The starting design was a 63-residue minibinder against prophage minor tail protein Z (GPZ) from Alphaproteobacteria.

Target sequence: MNVIIRDLDQTRIHFEAAVARLGEQTATRAFNRALNSEGNKVRTQVRRALRQQTGAKAALINRETRSIRSTFSNLIYTIEARGDYLGLSHFSPRQFAYGVRAKPWGRWQRFDSAFLVGSLANNAFVREGSARLPIRKMFGPAIPKEMVQDATRDAFEAAQPDVLAEATRQIEQLLDV

Starting design: MEITDEFSEEEIREKLLEALLEFFRENFKVVVKPTYVYDDDDDDGEGVRVVIEAPNLFDEDEE

Modelled complex:
């Protein structure tokens, strides 16, 4: 880079602006990489915690959760969970004379007077009164409600120091290269 | 640092990185945002987003 003495103020302003823009681009790249790298790790830990908290199978957890990657323009990594309460069909339901046993929240629980209905996706129901109808569907956890609680909450709350440490490492690498 | 104004290139780099990281540390956060299920009432209950975000690094400091 050459500096021409006769117009030093304009040359200096252009140089300082270029250096500032390069620093901004470097930091944005580092944070975008850190958010996606550490965000993916958090998603994995969240999904693991959700499996343990809900007792639901990994395929269901993966289907009901998704991530939205960070971009240079927004620097935001998002983990989204959707869905209502899960029926007991997802929790190893078994029929007995007294009712149903199932494993919502990873623990065997007894649901007295409940019965499985194969034509209704093998979910568990109870009668609301002494008549055969109406019946009421029984439920276990809801993935969105579980995602902001307990071990799942702890997993994503640890993200800030991890992202910051990774962004630091990325910046150090770019400046040393 | 009054005794000497000279820093090695490595010391200057470290000071710049620490200042930049302190700015990001103050603005970097993990946000849990409950997201209600879309405007379509037929979609069901509620969705939740957990947002991990960095500050707007080179936007103005107006929030």
């Amino acid at each position: 880079m050459n500096v021409i003495i006769r117009d030093l103020d304009q040359t200096r302003i252009h140089f300082e602006a270029a250096v500032a823009r390069l620093g901004e681009q470097t930091a944005t790249r580092a944070f975008n990489r850190a958010l996606n790298s550490e965000g993916n790790k958090v998603r994995t830990q969240v999904r693991r915690a959700l499996r343990q908290q809900t007792g639901a199978k990994a395929a269901l957890i993966n289907r009901e959760t998704r991530s939205i990657r960070s971009t240079f323009s927004n620097l935001i990594y998002t983990i989204e969970a959707r869905g209502d309460y899960l029926g007991l069909s997802h929790f190893s339901p078994r029929q007995f004379a007294y009712g149903v046993r199932a494993k919502p929240w990873g623990r065997w629980q007894r649901f007295d007077s409940a019965f499985l209905v194969g034509s209704l996706a093998n979910n568990a129901f109870v009668r609301e009164g002494s008549a055969r109808l109406p019946i009421r569907k029984m439920f276990g956890p809801a993935i969105p409600k579980e995602m902001v609680q307990d071990a799942t909450r702890d997993a994503f709350e640890a993200a800030q120091p991890d992202v910051l440490a990774e962004a630091t490492r990325q910046i150090e690498q770019l400046l040393d290269v | 640092m009054e005794i000497t104004d000279e820093f090695s290139e490595e010391e200057i780099r470290e000071k710049l990185l620490e200042a930049l990281l302190e700015f990001f540390r103050e603005n970097f956060k993990v946000v849990v945002k409950p997201t209600y299920v879309y405007d379509d009432d037929d979609d069901d209950g509620e969705g939740v987003r957990v947002v991990i975000e960095a500050p707007n690094l080179f936007d103005e400091d107006e929030e």

The binder's second strand ran along a target strand, with backbone hydrogen bonds from binder V48, V50, I52 and A54 to target A81, I79, Y77 and L75. Binder L17, F24, F28 and V30 lay against the target's helices, and the loop carrying binder L57 and F58 rested near target E24, A27 and T28.

All structures and binding effects here were computed, and no binder was made or tested. Each design added mutations to the parent, the best binder up to that point.

## Design 1

F28M+R49H+I52V lowered predicted affinity. The model could not place this binder reliably, leaving only the parent's contacts as a guide. Binder F28 had rested on target Q160 and V163, R49 had formed a salt bridge with target E80, and I52 had reached target L35, V42, Y77 and A159. A shorter valine and a mostly uncharged histidine could each have cost something.

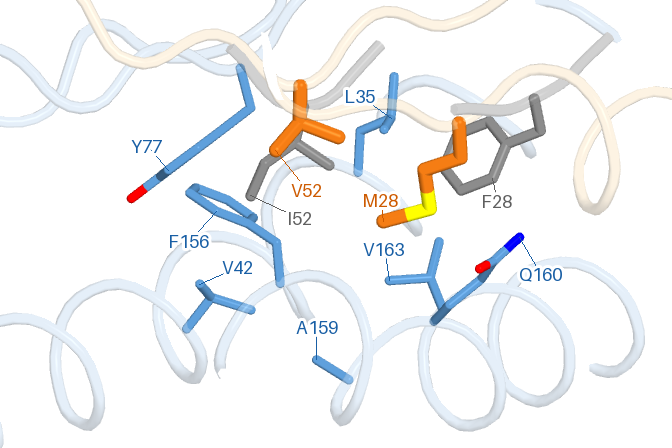
I52V and F28M near target L35, V42, Q160 and V163, with old side chains gray, new ones orange and target residues blue. Each close-up shows one of several predicted models, with close polar atoms joined by dashes; only those that persist from model to model count as bonds in the text.

## Design 2

L21Q+D44S+A54R+F58Y underperformed in silico, and its position on the target was uncertain. Binder A54 had sat against target F31, a hydrophobic spot probably ill suited to arginine's charge. The other mutations affected binder F58, which had leaned on target E24, and L21 and D44, which had made little or no contact.

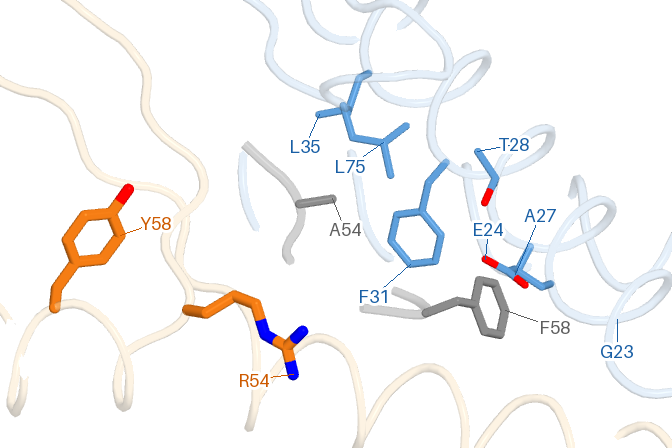
A54R and F58Y overlaid on the parent's pose, near target E24, F31 and L35.

## Design 3

R13K+L20I+V32A left predicted binding about level, though without a dependable model of the complex. Binder R13 and L20 had only grazed the target, and their replacements were conservative. Alanine shortened the binder side chain that had met target F156, with no clear net cost. The parent was kept.

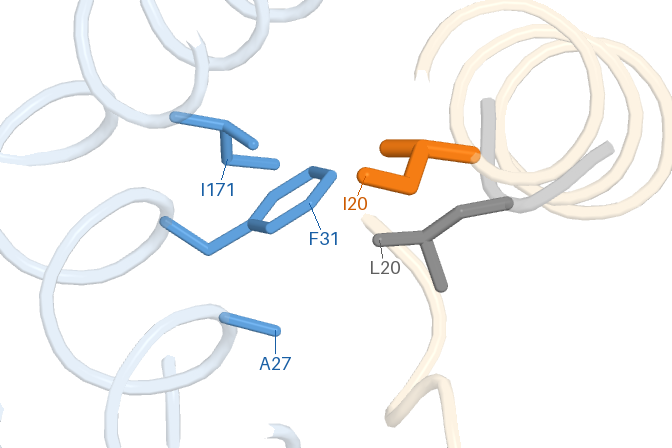
L20I overlaid on the parent's pose, beside target A27, F31 and I171.

## Design 4

With Y38W+V50I+A54I, predicted affinity was essentially unchanged. Binder I50 kept its backbone bond to target I79 and added contact with target M147. Binder I54 reached target L35 as well as F31 but lost the backbone bond to target L75, while W38 made no lasting contact. Gains and losses may have cancelled, and the parent stayed.

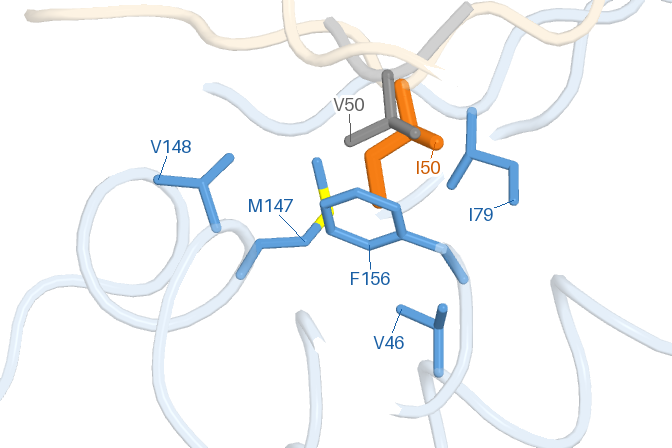
V50I among target V46, I79, M147 and F156.

## Design 5

F24L+V50S+A54V was a poorer predicted binder, with no trustworthy placement. Binder F24 had covered target A27, F31 and I171, and V50 had touched target F156. Removing a ring at one hydrophobic site and adding a hydroxyl at another were plausible causes. Size at binder position 54 seemed less likely, since design 4 had tolerated isoleucine.

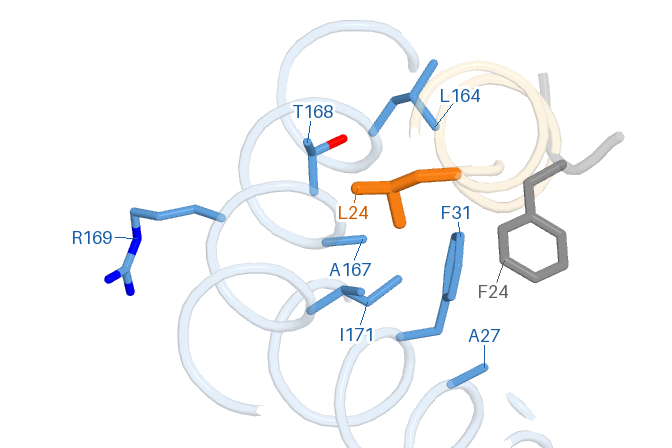
F24L overlaid on the parent's pose, near target A27, F31 and I171.

## Design 6

Predicted binding was weaker for E46D+V48K, and no clear pose emerged. Binder V48 had nestled against target P144, M147 and V148, where lysine would have brought a charge into nonpolar surroundings. The shorter aspartate may also have fallen short of target K145, the salt-bridge partner of binder E46.

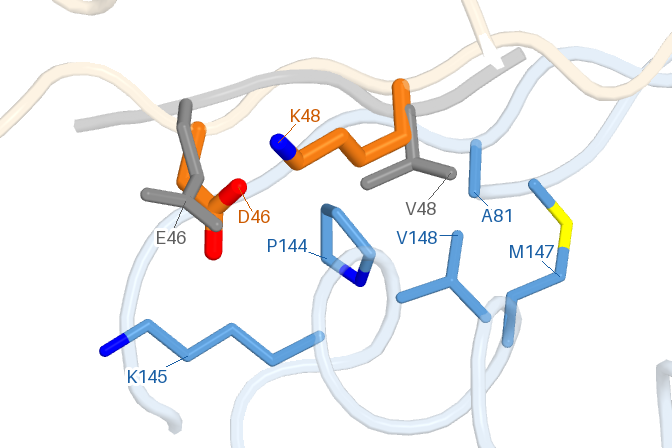
V48K and E46D near target P144, K145, M147 and V148.

## Design 7

D5E+L21T+V30M+E62V outperformed the starting design in silico and became the parent. Binder V30 had met only target Q160, whereas the longer, flexible methionine spread across target F156, A159, Q160 and V163. Binder T21 settled against target T168, which leucine had merely brushed, and positions 5 and 62 remained out of steady contact.

The pose also shifted: binder F24 left target A27 and gained V163, and binder L17 reached target E172. Better coverage of the helical face was a likely explanation, though no mutation was isolated.

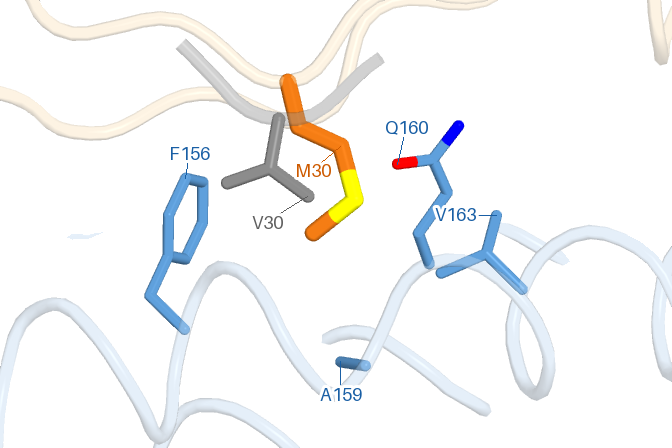
V30M against target F156, A159, Q160 and V163.

## Design 8

Predicted affinity rose with E46P+V50L+F58S, and all three were carried forward. Binder L50 retained the backbone bond to target I79 and the contacts with M147 and F156, while its side chain exchanged target I79 for V46. Leucine's longer reach may have filled this hydrophobic pocket better. Binder position 46 touched the target only lightly before and after. The gain came despite S58 largely releasing target E24 and binder V51 losing its hold on target I76 and T78.

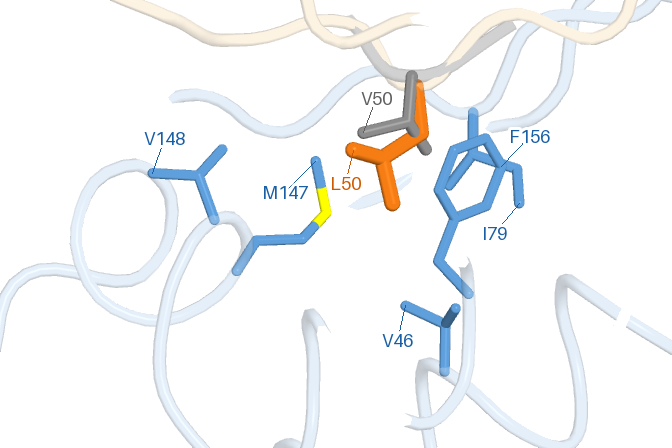
V50L among target V46, I79, M147 and F156.

## Design 9

E5I+T21S+L57G sent predicted affinity down sharply, and the binder could not be positioned with confidence. Binder L57 had lain on target A27 and F31, and T21 on target T168. Glycine removed a whole side chain and probably loosened the loop, while serine lacked threonine's methyl group. Binder E5 had had no regular partner to lose.

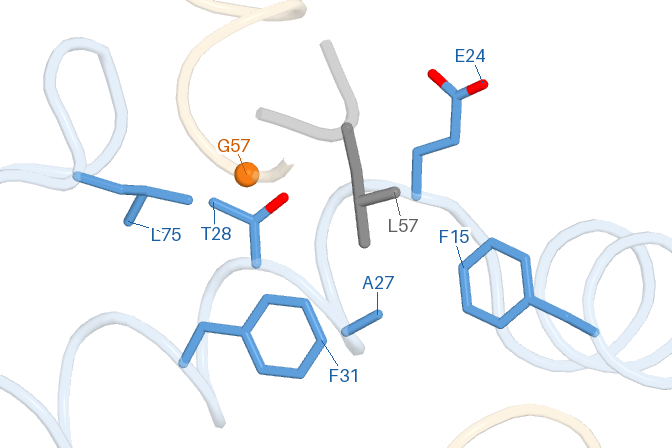
L57G overlaid on the parent's pose, near target A27, T28 and F31.

## Design 10

E5S+F24M+P46D was a much poorer predicted binder and lacked a reliable pose. Binder F24 had bridged target F31 and the helix bearing V163, L164 and A167. Methionine, though hydrophobic, may not have replaced that flat ring. Binder P46 had made only glancing contacts, but exchanging it for aspartate changed both backbone freedom and charge.

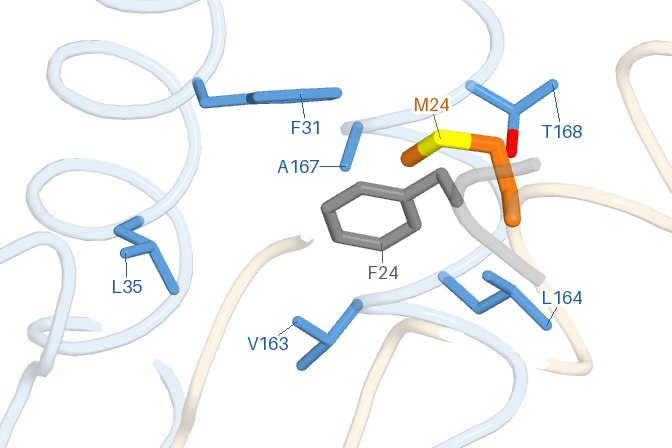
F24M near target F31, V163, L164 and A167.

## Design 11

D44E+L57P gave stronger predicted binding and became the parent. Binder P57 kept target A27, gave up F31 and gained E24 and T28. Its compact ring may have steadied the loop against this helix. Binder E44 only skimmed target R82. Elsewhere, binder L16, L20 and P46 gained contacts with target L22, T26 and D84, respectively, so the benefit may have been spread out.

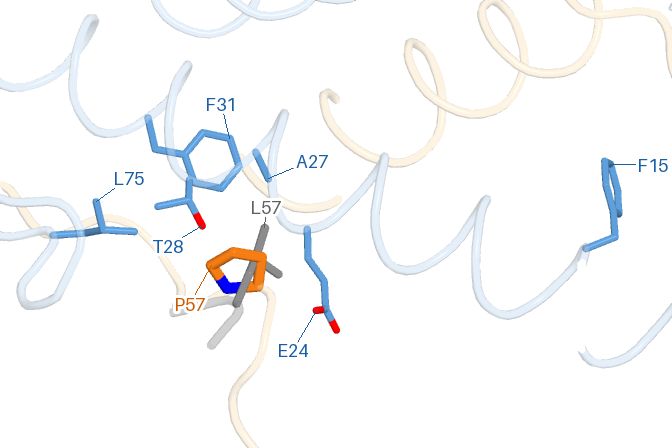
L57P beside target E24, A27, T28 and F31.

## Design 12

L17Y+F28H+E44Q underperformed by a wide margin in silico, with no credible bound arrangement. Binder L17 had fitted against target I171 and E172, and F28 against target Q160, V163 and L164. Tyrosine may have been too bulky for the first site, and histidine too polar for the second. Binder E44 had had little contact to give up.

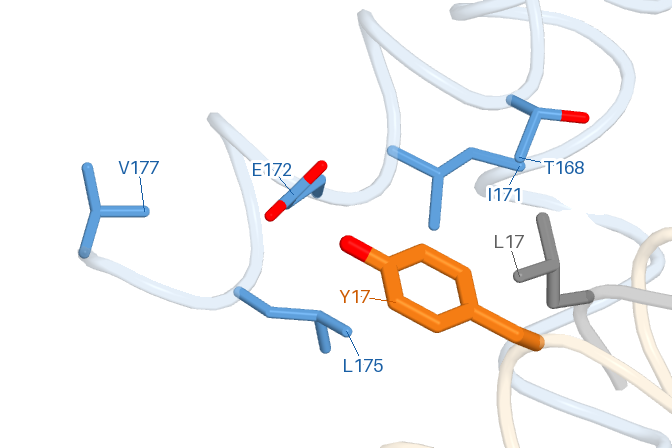
L17Y near target I171, E172 and L175.

## Design 13

Predicted affinity fell steeply with G47L+E53R. Binder L47 made contacts with target E80 and R82 that glycine had not, and R53 still lay on target I76. However, the pose moved, and the binder's helix changed partners: L16 lost target L175, L17 traded target I171 for L175, and L20 lost target T26. Other contacts formed, so the size of the drop was not readily explained.

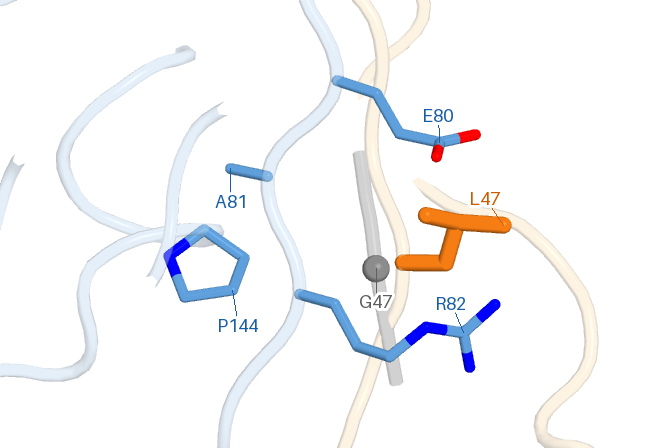
G47L beside target E80, A81, R82 and P144.

## Design 14

For L20V+F23D+F28R, predicted binding was far weaker and the pose unresolved. Binder L20 had sat among target G23, T26, A27 and I171, F23 on target F31, and F28 by target V163 and L164. Shrinking the first and putting charges in place of both rings probably spoiled a largely hydrophobic surface.

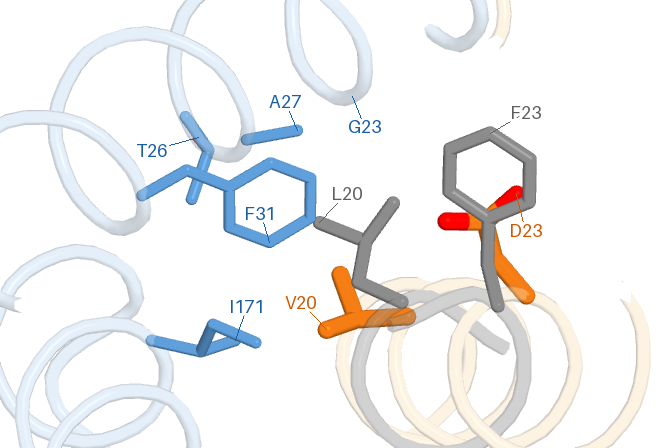
L20V and F23D overlaid on the parent's pose, near target T26, A27, F31 and I171.

## Design 15

L17W+P57H lowered predicted affinity greatly, leaving the binder's placement in doubt. As in design 12, a large aromatic replaced binder L17 next to target I171 and E172, suggesting limited room there. Histidine also removed the rigid proline that had rested on target E24, A27 and T28. Either change could have been responsible.

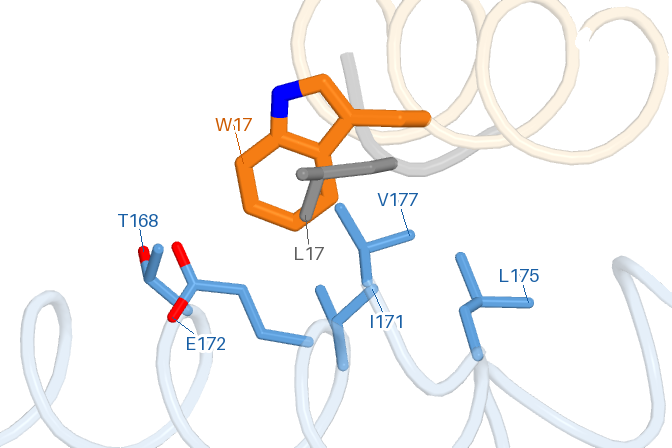
L17W overlaid on the parent's pose, near target I171, E172 and L175.

## Design 16

F24Y+D39E+P46D proved a far poorer predicted binder, again without a settled pose. Tyrosine added a hydroxyl where binder F24 had met target F31, V163, L164 and A167, a site with little to satisfy a polar group. Binder P46 had by now been lying against target G83 and D84, so aspartate risked charge repulsion. Binder D39 had made no consistent contact.

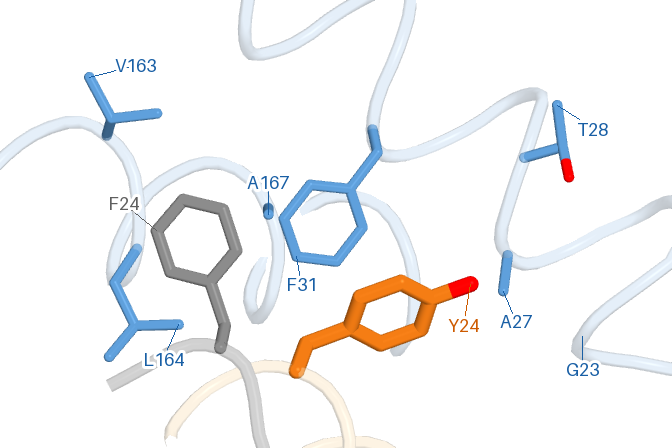
F24Y near target F31, V163, L164 and A167.

## Design 17

E5P+G45V+V51L outperformed the parent in silico and replaced it. Binder P5 gave up a salt bridge with target R12 for nonpolar contact with target F15. Binder L51 lay firmly on target I76 and T78, which valine had only brushed, while V45 lightly touched target R82 and G83. Binder V37 also gained target E80, and binder D40 formed a salt bridge with target R82. Any of these additions could have contributed.

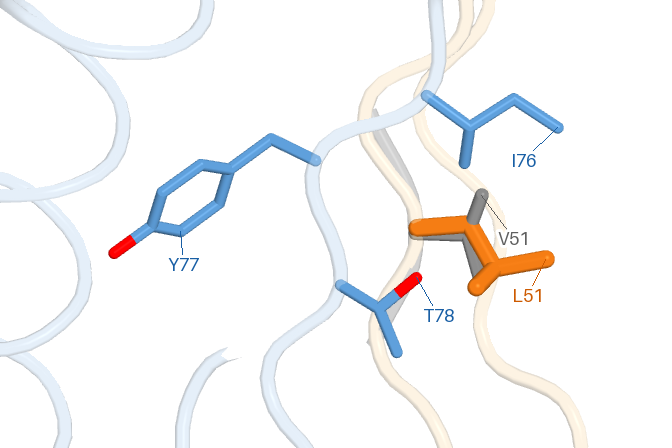
V51L over target I76, Y77 and T78.

## Design 18

F28L+V31E+Y38K+R49K made little difference to predicted affinity, and the parent was retained. Binder L28 kept target Q160 and V163 but not L164. Binder K49 stayed on target T78 and E80 without arginine's salt bridge, K38 gained a backbone hydrogen bond to target R82, and position 31 remained marginal. New contacts from binder P46 and L50 may have offset these losses and that of the binder D40 salt bridge.

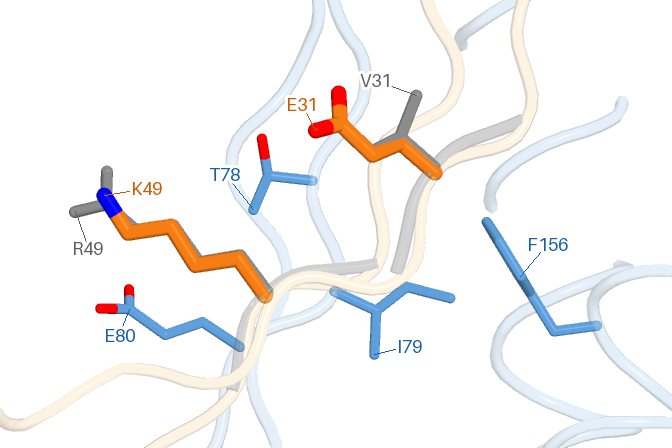
R49K and V31E near target T78, E80 and F156.

## The final design

Design 17 was the best overall, with far stronger predicted binding than the start and a confidently modelled interface. It carried D5P+L21T+V30M+D44E+G45V+E46P+V50L+V51L+L57P+F58S+E62V.

Final sequence: MEITPEFSEEEIREKLLEALTEFFRENFKMVVKPTYVYDDDDDEVPGVRLLIEAPNPSDEDVE

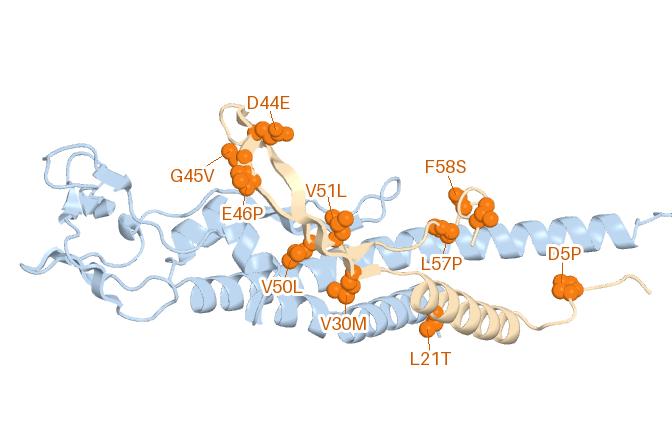
The whole final complex, with the target pale blue, the binder pale orange and side chains that differ from the start as orange spheres.

## What the target wanted

Mutations always came in groups, so preferences at single positions remained inferences. The predictions favored a binder strand hydrogen-bonded along target L75 to G83, with nonpolar side chains filling the adjoining pockets. Binder V48 met target P144, M147 and V148, L50 met target V46, M147 and F156, and I52 met target L35 and V42. Binder L51 covered target I76 and T78, and binder R49 and D40 paired with target E80 and R82, although those salt bridges appeared replaceable.

Against the target's helices, the predictions favored aliphatic residues at binder 17 and 20, threonine at 21, phenylalanine at 23 and 24, phenylalanine or leucine at 28, and a long hydrophobic side chain such as methionine at 30. Proline suited binder positions 5, 46 and 57.

The changes to avoid, judging by the poorer predicted binders, were charged or polar groups at binder 23, 28, 48, 50 and 54, large aromatics at 17, and leucine, methionine or tyrosine at 24. Aspartate at 46, glycine or histidine at 57, and the pair G47L+E53R were likewise disfavored.